The surface that this nanobody covered was a largely helical face of a bacterial TerB family tellurite resistance protein, where exposed hydrophobic side chains lay among polar and charged ones beside a short loop. All structures and binding effects described here were predicted by computation, and none should be taken as an experimental finding.

Target sequence: MFLNKLSNNEKNAFLELAHYIARSDNDFSDKQKAIIQTYCLEMQINNIDFNQSSFEIKSVLENFKTENSQKIILLELMALVYSDNILHDKERDVLNQIIEIFNFNPALLNVYSEWTKSILAITAQGQALLEL

Starting nanobody sequence: QVQLVETGGGLVQAGGSLRLSCAASGSTFLLAIMGWFRQAPGKEREFVATINLDTGGTYYADSVKGRFTISRDNGKNMVYLQMHSLKPEDTAIYYCAAIPRLLFLAGGVYQYWGQGTQVTVSS

Predicted starting complex, target first:
Amino acid sequence: MFLNKLSNNEKNAFLELAHYIARSDNDFSDKQKAIIQTYCLEMQINNIDFNQSSFEIKSVLENFKTENSQKIILLELMALVYSDNILHDKERDVLNQIIEIFNFNPALLNVYSEWTKSILAITAQGQALLEL
Amino acid sequence: QVQLVETGGGLVQAGGSLRLSCAASGSTFLLAIMGWFRQAPGKEREFVATINLDTGGTYYADSVKGRFTISRDNGKNMVYLQMHSLKPEDTAIYYCAAIPRLLFLAGGVYQYWGQGTQVTVSS
Repeated sequence: MFLNKLSNNEKNAFLELAHYIARSDNDFSDKQKAIIQTYCLEMQINNIDFNQSSFEIKSVLENFKTENSQKIILLELMALVYSDNILHDKERDVLNQIIEIFNFNPALLNVYSEWTKSILAITAQGQALLEL
Repeated sequence: QVQLVETGGGLVQAGGSLRLSCAASGSTFLLAIMGWFRQAPGKEREFVATINLDTGGTYYADSVKGRFTISRDNGKNMVYLQMHSLKPEDTAIYYCAAIPRLLFLAGGVYQYWGQGTQVTVSS
């Protein structure tokens, strides 16, 4: 829930990234469409007609100038790709590419991945406890 | 357990107005996001509108922007969809849906769904 910390330019760039990674493995799922709609709600921006042929990952990533913004988008993208509880190979490749471009420690992917899996499990447990 | 029940559907002439209500019951403190979806016969379910229950922020599908308004009454655990300038293509079953607060951090997964209410717009 950190997208509100992004600047307006960063919000638009994040939305392009979200579309790109959500479409990287297969057809854009209904679950991923719903998540991107909540991003638009959170950031208070309009959705886009994503054009994959004009997308250039390095160019989009240049919009994230601070380490804080870079960490925010990496964490939020991890949550998006784990929406079906599986990190697919192409999504992993895109996330590794982002980590490399930002010059982060390559181990950061595993750290964020384990954090994302843990938060999903803990929230599911908490929700179940509140429903007993 | 969270239960969502839609009301307010019906038959209305083109150009008319209709107000849908969604009553949430059970562990409603769990909810962060509520929204409306619709499904016309033979079509896929489509997004209509969503509202953040804490901030009041809203987001609309392009097809309904300017004609529909989503609102909330947190005291009554109600979300409303006010529809104006209705068209025959708005004919569908309208579903209320919600995202739990704990899952909102991990992504926007609508986990709770109502049974739907029919809206029919005649020419």

Residues are numbered sequentially along each chain, not by an antibody scheme. At the start, the binder's CDR2 loop lay against target Cys40, Leu41 and the loop from Gln44 to Asn47. CDR1 reached target Leu41 and Leu130, while CDR3 spanned from target Lys31 to the helix running from Leu120 to Glu131. Each step altered the current lead, the best binder up to that point, and was judged against it.

Under the first substitution, Thr58→Ala in CDR2, predicted affinity for the target fell sharply. Thr58 had formed a hydrogen bond to target Gln44, and the variant had no reliable bound pose. That bond used the binder's backbone, which alanine retains, so the contact alone did not explain the loss.

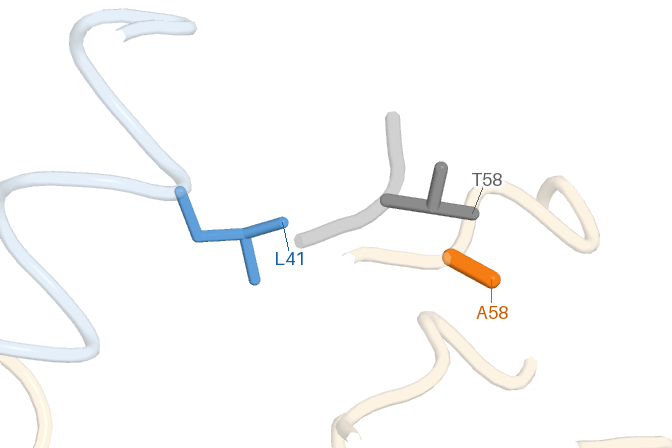
Thr58→Ala near target Leu41, with the old side chain in gray, the new one in orange and target residues in blue. These views use one predicted model apiece and draw its polar contacts as dashes; the text counts only contacts that most of the models share.

The effect of Ile33→Val in CDR1 and Leu102→Glu in CDR3 on predicted binding was favorable. Val33 packed against target Leu41 as isoleucine had. Leu102 had rested on target Thr123 and Gly126, whereas Glu102 only grazed Leu120, Thr123 and Gln127, a partly polar patch that could plausibly accommodate a carboxylate.

Elsewhere, binder Ser27 gained a hydrogen bond to target Glu131, and binder Tyr59 and Phe104 gained packing on target Gln37 and Thr38, respectively. Binder Leu30 left target Leu130, and binder Pro100 and Tyr112 lost their hold on target Gln127. Neither substitution could be credited alone, and the pair became the current lead.

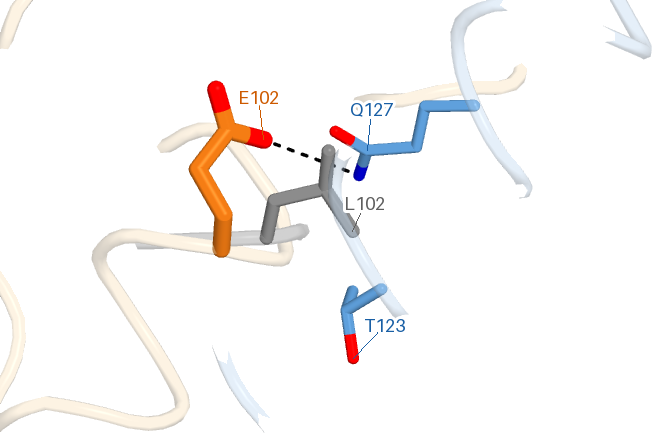
Leu102→Glu beside target Thr123 and Gln127, with the old binder laid onto the new pose.

Gly57→Glu with Tyr59→Trp, both in CDR2, produced much looser predicted binding than the current lead. Gly57 had brushed target Leu41 and Gln44. Tyr59 had packed on target Gln37, Cys40 and Leu41 and hydrogen-bonded to the backbone of Asn47. No dependable pose emerged, perhaps because tryptophan is broader and lacks the hydroxyl, although the glutamate may have contributed.

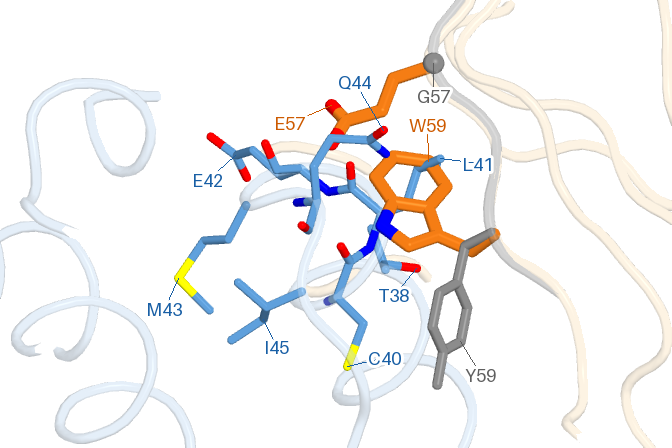
Tyr59→Trp and Gly57→Glu overlaid on the earlier pose, near target Cys40, Leu41 and Gln44.

Under Ile51→Trp and Gly57→Pro, predicted affinity dropped steeply. These CDR2 positions had made only glancing contact with target Leu41 and, for Gly57, Gln44. The variant could not be placed with confidence. Either a bulky indole or proline's constrained backbone might have distorted the loop.

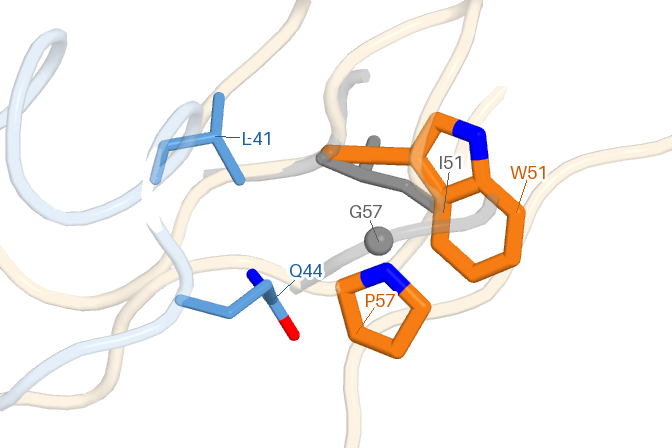
Gly57→Pro and Ile51→Trp overlaid on the earlier pose, beside target Leu41 and Gln44.

The effect of Leu30→Gln in CDR1 and Tyr59→Leu on modelled binding was strongly detrimental. In the current lead, Leu30 lay against target Gln127 and Glu131, and the variant had no convincing pose. Leucine at 59 kept hydrophobic character but could not supply tyrosine's hydrogen bond to target Asn47, a possible cause that could not be separated from the change at 30.

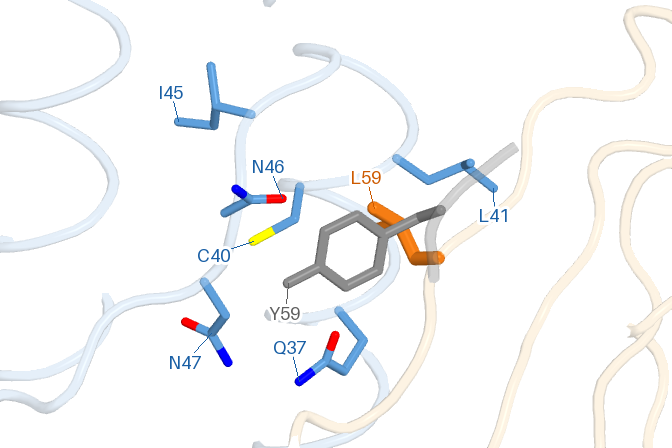
Tyr59→Leu among target Gln37, Cys40, Leu41 and Asn47.

Leu30→Val with Tyr110→Arg in CDR3, compared with the current lead, gave far weaker predicted binding. Leu30 had packed on target Gln127 and Glu131, and Tyr110 on target Ala34, but no trustworthy pose remained. Valine has a shorter reach than leucine, and arginine put a positive charge where a ring had covered a methyl group. Either could have mattered.

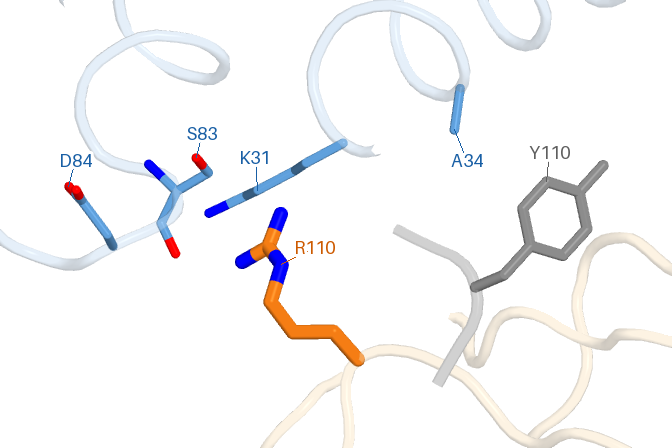
Tyr110→Arg overlaid on the earlier pose, near target Lys31, Ala34, Ser83 and Asp84.

Under Gly57→Asn and Phe104→Tyr in CDR3, predicted affinity rose. Asn57 packed against target Gln44, which glycine had scarcely reached, and Tyr104 preserved the ring's contact with target Thr38. Both added polar groups beside polar target residues, which may have suited these sites, though their contributions were not separated. Despite losing the hydrogen bond from binder Ser27 to target Glu131, this variant became the current lead.

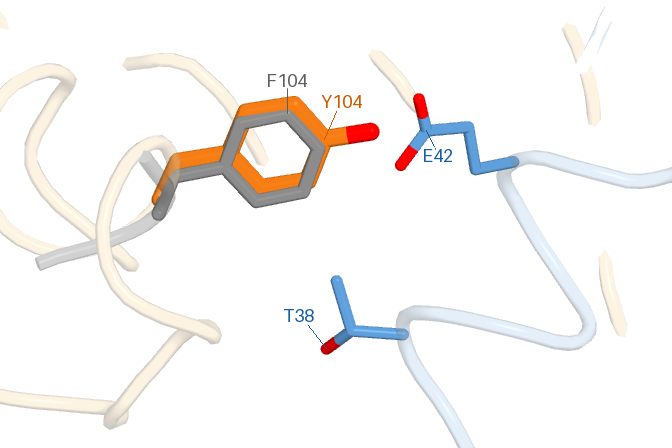
Phe104→Tyr beside target Thr38 and Glu42.

The effect of Ile99→Tyr and Leu105→Phe, both in CDR3, on predicted binding was severely detrimental. Tyr99 packed on and hydrogen-bonded to target Thr38, which isoleucine had only grazed. Phe105 exchanged leucine's contacts with target Met1 and Thr123 for Leu75, Glu76, Ala79, Trp115 and Ile119.

However, binder Tyr59 lost its packing on target Gln37, binder Tyr104 on target Thr38, and binder Ala106 on target Leu120. The larger rings apparently won their new contacts by displacing established ones.

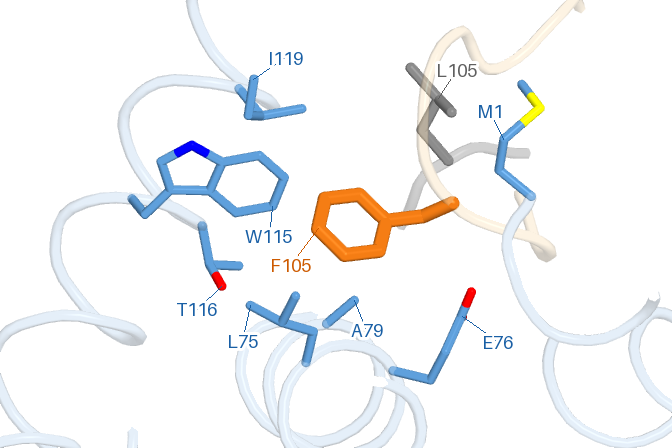
Leu105→Phe among target Met1, Leu75, Ala79, Trp115 and Ile119.

Tyr59→Lys alone produced much looser predicted binding than the current lead, with no reliable pose. A flexible, charged chain was presumably a poor replacement for a ring that covered target Gln37, Cys40 and Leu41 while bonding to the Asn47 backbone. This step isolated position 59 and suggested that losing tyrosine had also harmed the tryptophan and leucine variants.

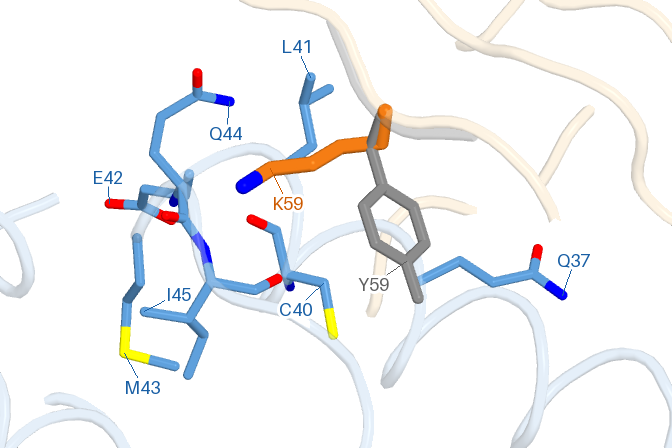
Tyr59→Lys overlaid on the earlier pose, near target Gln37, Cys40 and Leu41.

Under Asn52→Phe in CDR2 and Gly108→Leu in CDR3, computed affinity fell greatly. Asn52 had lightly touched target Leu41, and Gly108 had skimmed target Ala34, Ile35 and Thr38. The variant found no credible pose, so these light contacts may not have indicated room for larger hydrophobic groups.

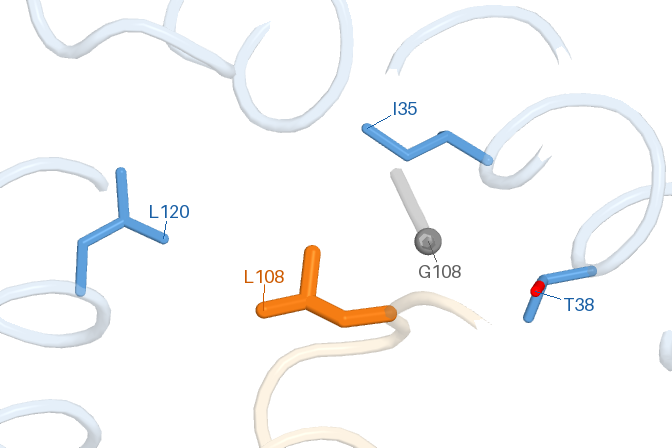
Gly108→Leu near target Ile35, Thr38 and Leu120.

The effect of Leu103→Arg in CDR3 on predicted binding was favorable, and it was carried into the current lead. Leucine had made no consistent contact with the target, and arginine only brushed target Ser83, so direct contacts explained little. A charged side chain may simply have suited an exposed position better than a hydrophobic one.

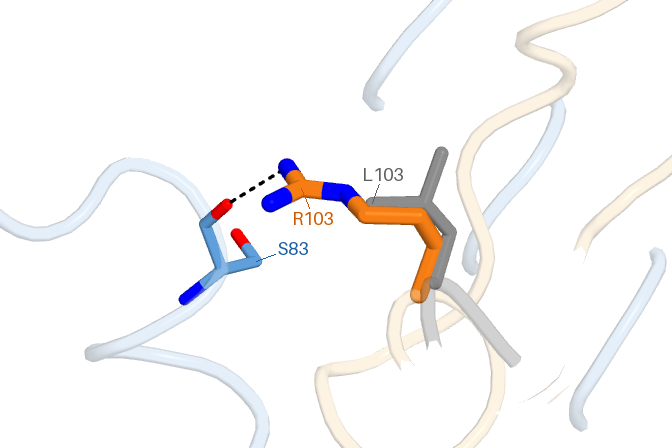
Leu103→Arg near target Ser83.

Asn52→Val with Ala106→Tyr in CDR3, set against the current lead, gave far looser predicted binding and no dependable pose. Asn52 had been at the margin of target Leu41, while the methyl group of Ala106 had nestled against target Ser83 and Leu120. Tyrosine may have disturbed that fit, or valine may have removed a polar group useful to CDR2.

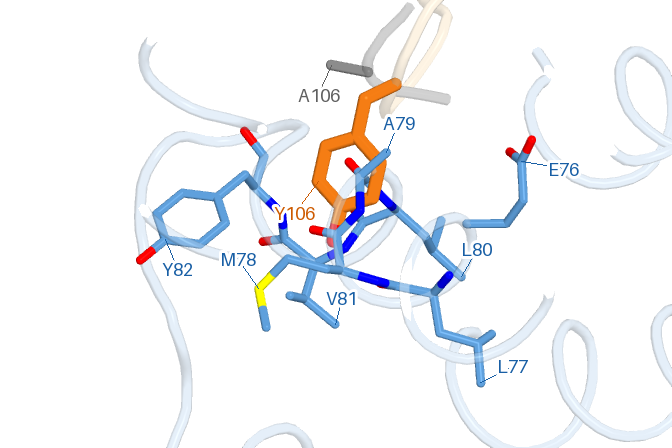
Ala106→Tyr overlaid on the earlier pose, near target Ala79, Leu80 and Tyr82.

Under Ala106→Asn and Gly108→Ser, predicted affinity declined sharply, and the binder could not be confidently positioned. Both substitutions added polar bulk to the part of CDR3 that had lain against target Ser83 and Leu120 and skirted Ala34, Ile35 and Thr38. Burying such groups without hydrogen-bond partners is generally costly, which may have applied here.

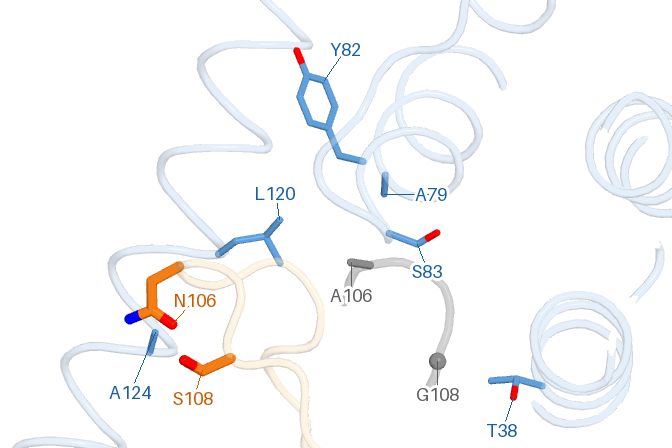
Ala106→Asn and Gly108→Ser overlaid on the earlier pose, near target Thr38, Ser83 and Leu120.

The effect of Pro100→Glu and Ala106→Thr, both in CDR3, on modelled binding was strongly detrimental. Pro100 had only grazed target Gln127, but its ring may have helped hold the loop's shape. Threonine introduced a branched, polar group where alanine had met target Ser83 and Leu120. With no reliable pose, the two effects could not be distinguished.

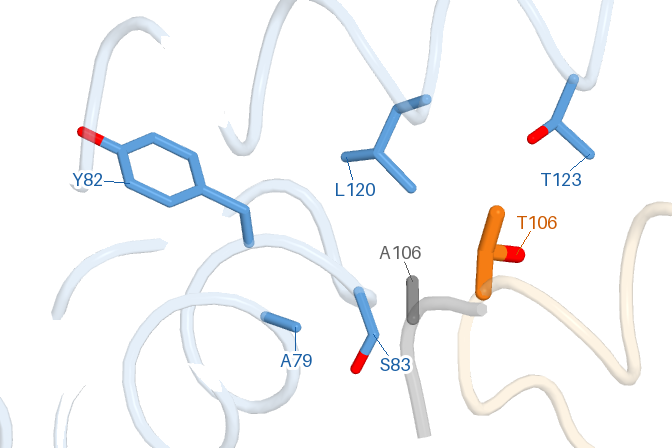
Ala106→Thr among target Ala79, Ser83, Leu120 and Thr123.

Gly108→Ser by itself produced much weaker predicted binding than the current lead, with no convincing pose. Even a small side chain was thus poorly tolerated beside target Ala34, Ile35 and Thr38. The loop probably needed either glycine's close approach or its backbone freedom, which could also account for both earlier variants at this position.

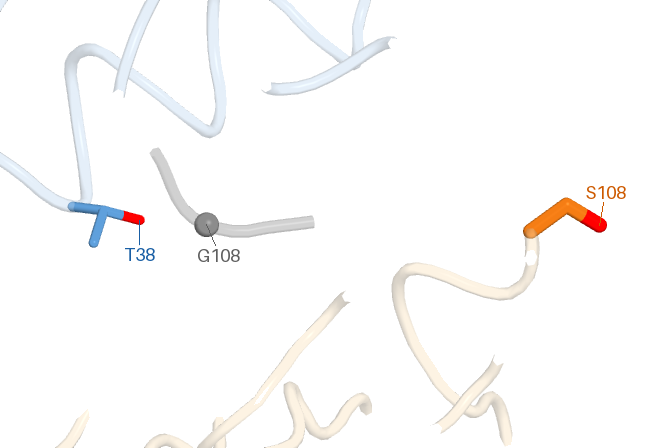
Gly108→Ser overlaid on the earlier pose, beside target Thr38.

Under Tyr104→Asp, predicted affinity fell steeply and no trustworthy pose was found. Phenylalanine and tyrosine had both packed on target Thr38. Aspartate removed that aromatic surface and placed a negative charge in the vicinity of target Glu42, so lost packing and repulsion were both plausible causes.

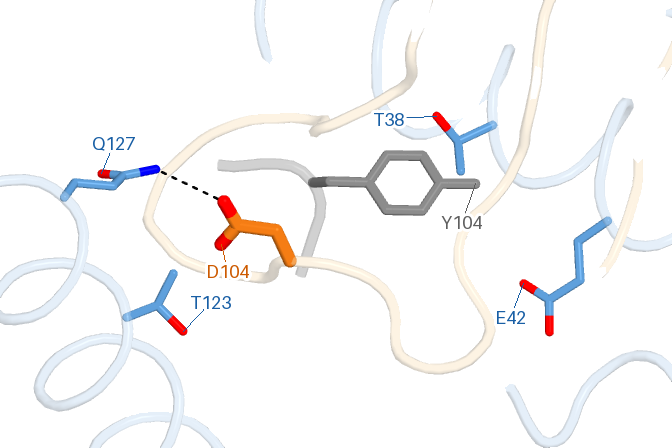
Tyr104→Asp near target Thr38, Glu42, Thr123 and Gln127.

The effect of Ile51→Val and Ala106→Trp on predicted binding was detrimental. Val51 grazed target Leu41 as isoleucine had. Trp106 kept contact with target Leu120 and reached Met1, Ala79, Trp115 and Ile119, but it gave up Ser83, and binder Leu105 lost its packing on target Thr123. A large residue could therefore be accommodated at 106, though seemingly at a cost to the neighboring fit.

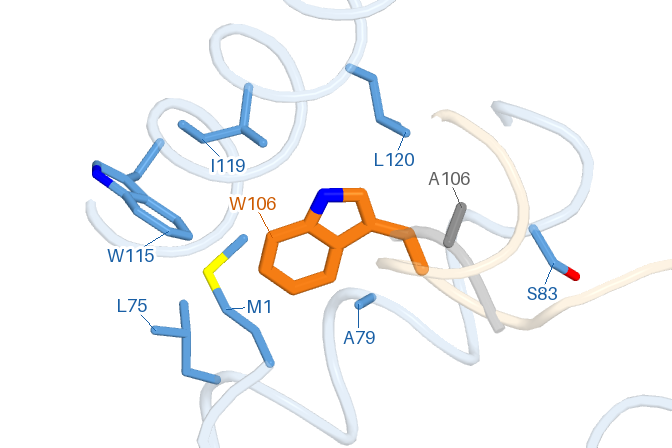
Ala106→Trp among target Met1, Ala79, Trp115, Ile119 and Leu120.

Thr58→Ala with Glu102→Phe, compared with the current lead, produced looser predicted binding. Ala58 retained the backbone hydrogen bond to target Gln44, so threonine was not essential for that bond. Glu102 had by now settled against target Thr123, Ala124 and Gln127. Phe102 kept Thr123 and Gln127 but not Ala124, and binder Ala106 lost target Ser83. Since Thr58→Ala had already been unfavorable alone, the decline could not be assigned to phenylalanine.

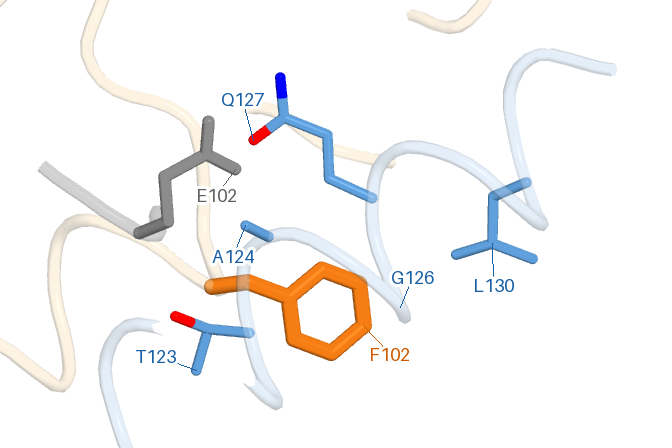
Glu102→Phe beside target Thr123, Ala124 and Gln127.

The best design overall was the one reached with Leu103→Arg, which also carried Ile33→Val, Gly57→Asn, Leu102→Glu and Phe104→Tyr. It was predicted to bind far better than the starting nanobody, with moderate confidence in its modelled interface.

Final nanobody sequence: QVQLVETGGGLVQAGGSLRLSCAASGSTFLLAVMGWFRQAPGKEREFVATINLDTGNTYYADSVKGRFTISRDNGKNMVYLQMHSLKPEDTAIYYCAAIPRERYLAGGVYQYWGQGTQVTVSS

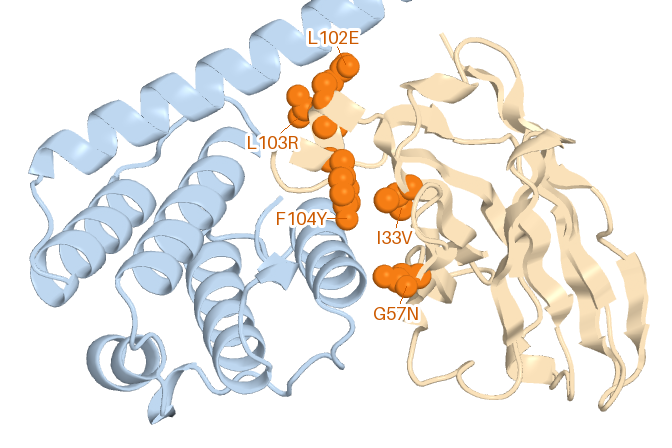
The whole final complex, with the target in pale blue, the binder in pale orange and side chains that differ from the start as orange spheres.

On the target surface from Gln37 to Asn47, the predictions favored a binder with tyrosine at 59, providing both a ring for packing and a hydroxyl for hydrogen bonding. Binder Val33 and Thr50 helped cover target Leu41, Asn57 and Thr58 met target Gln44, and framework Phe47 and Lys65 engaged target Gln37 and Asn46, respectively.

In CDR3, the predictions favored an aromatic ring at 104 over target Thr38, glycine at 108 and arginine over leucine at 103. Less certainly, because these positions changed only in pairs, they favored Glu102 along target Thr123 to Gln127, Leu105 against target Met1 and Thr123, Ala106 against target Ser83 and Leu120, and Tyr110 on target Ala34. In CDR1, hydrophobic Phe29 and Leu30 covered target Leu130.

The changes to avoid, by these predictions, were replacing Tyr59, trimming Thr58 to alanine, placing an acid at 104 and adding a side chain at 108. Larger aromatic residues at 105 or 106 reached more of the target, but the variants carrying them lost existing contacts and were predicted to bind less well.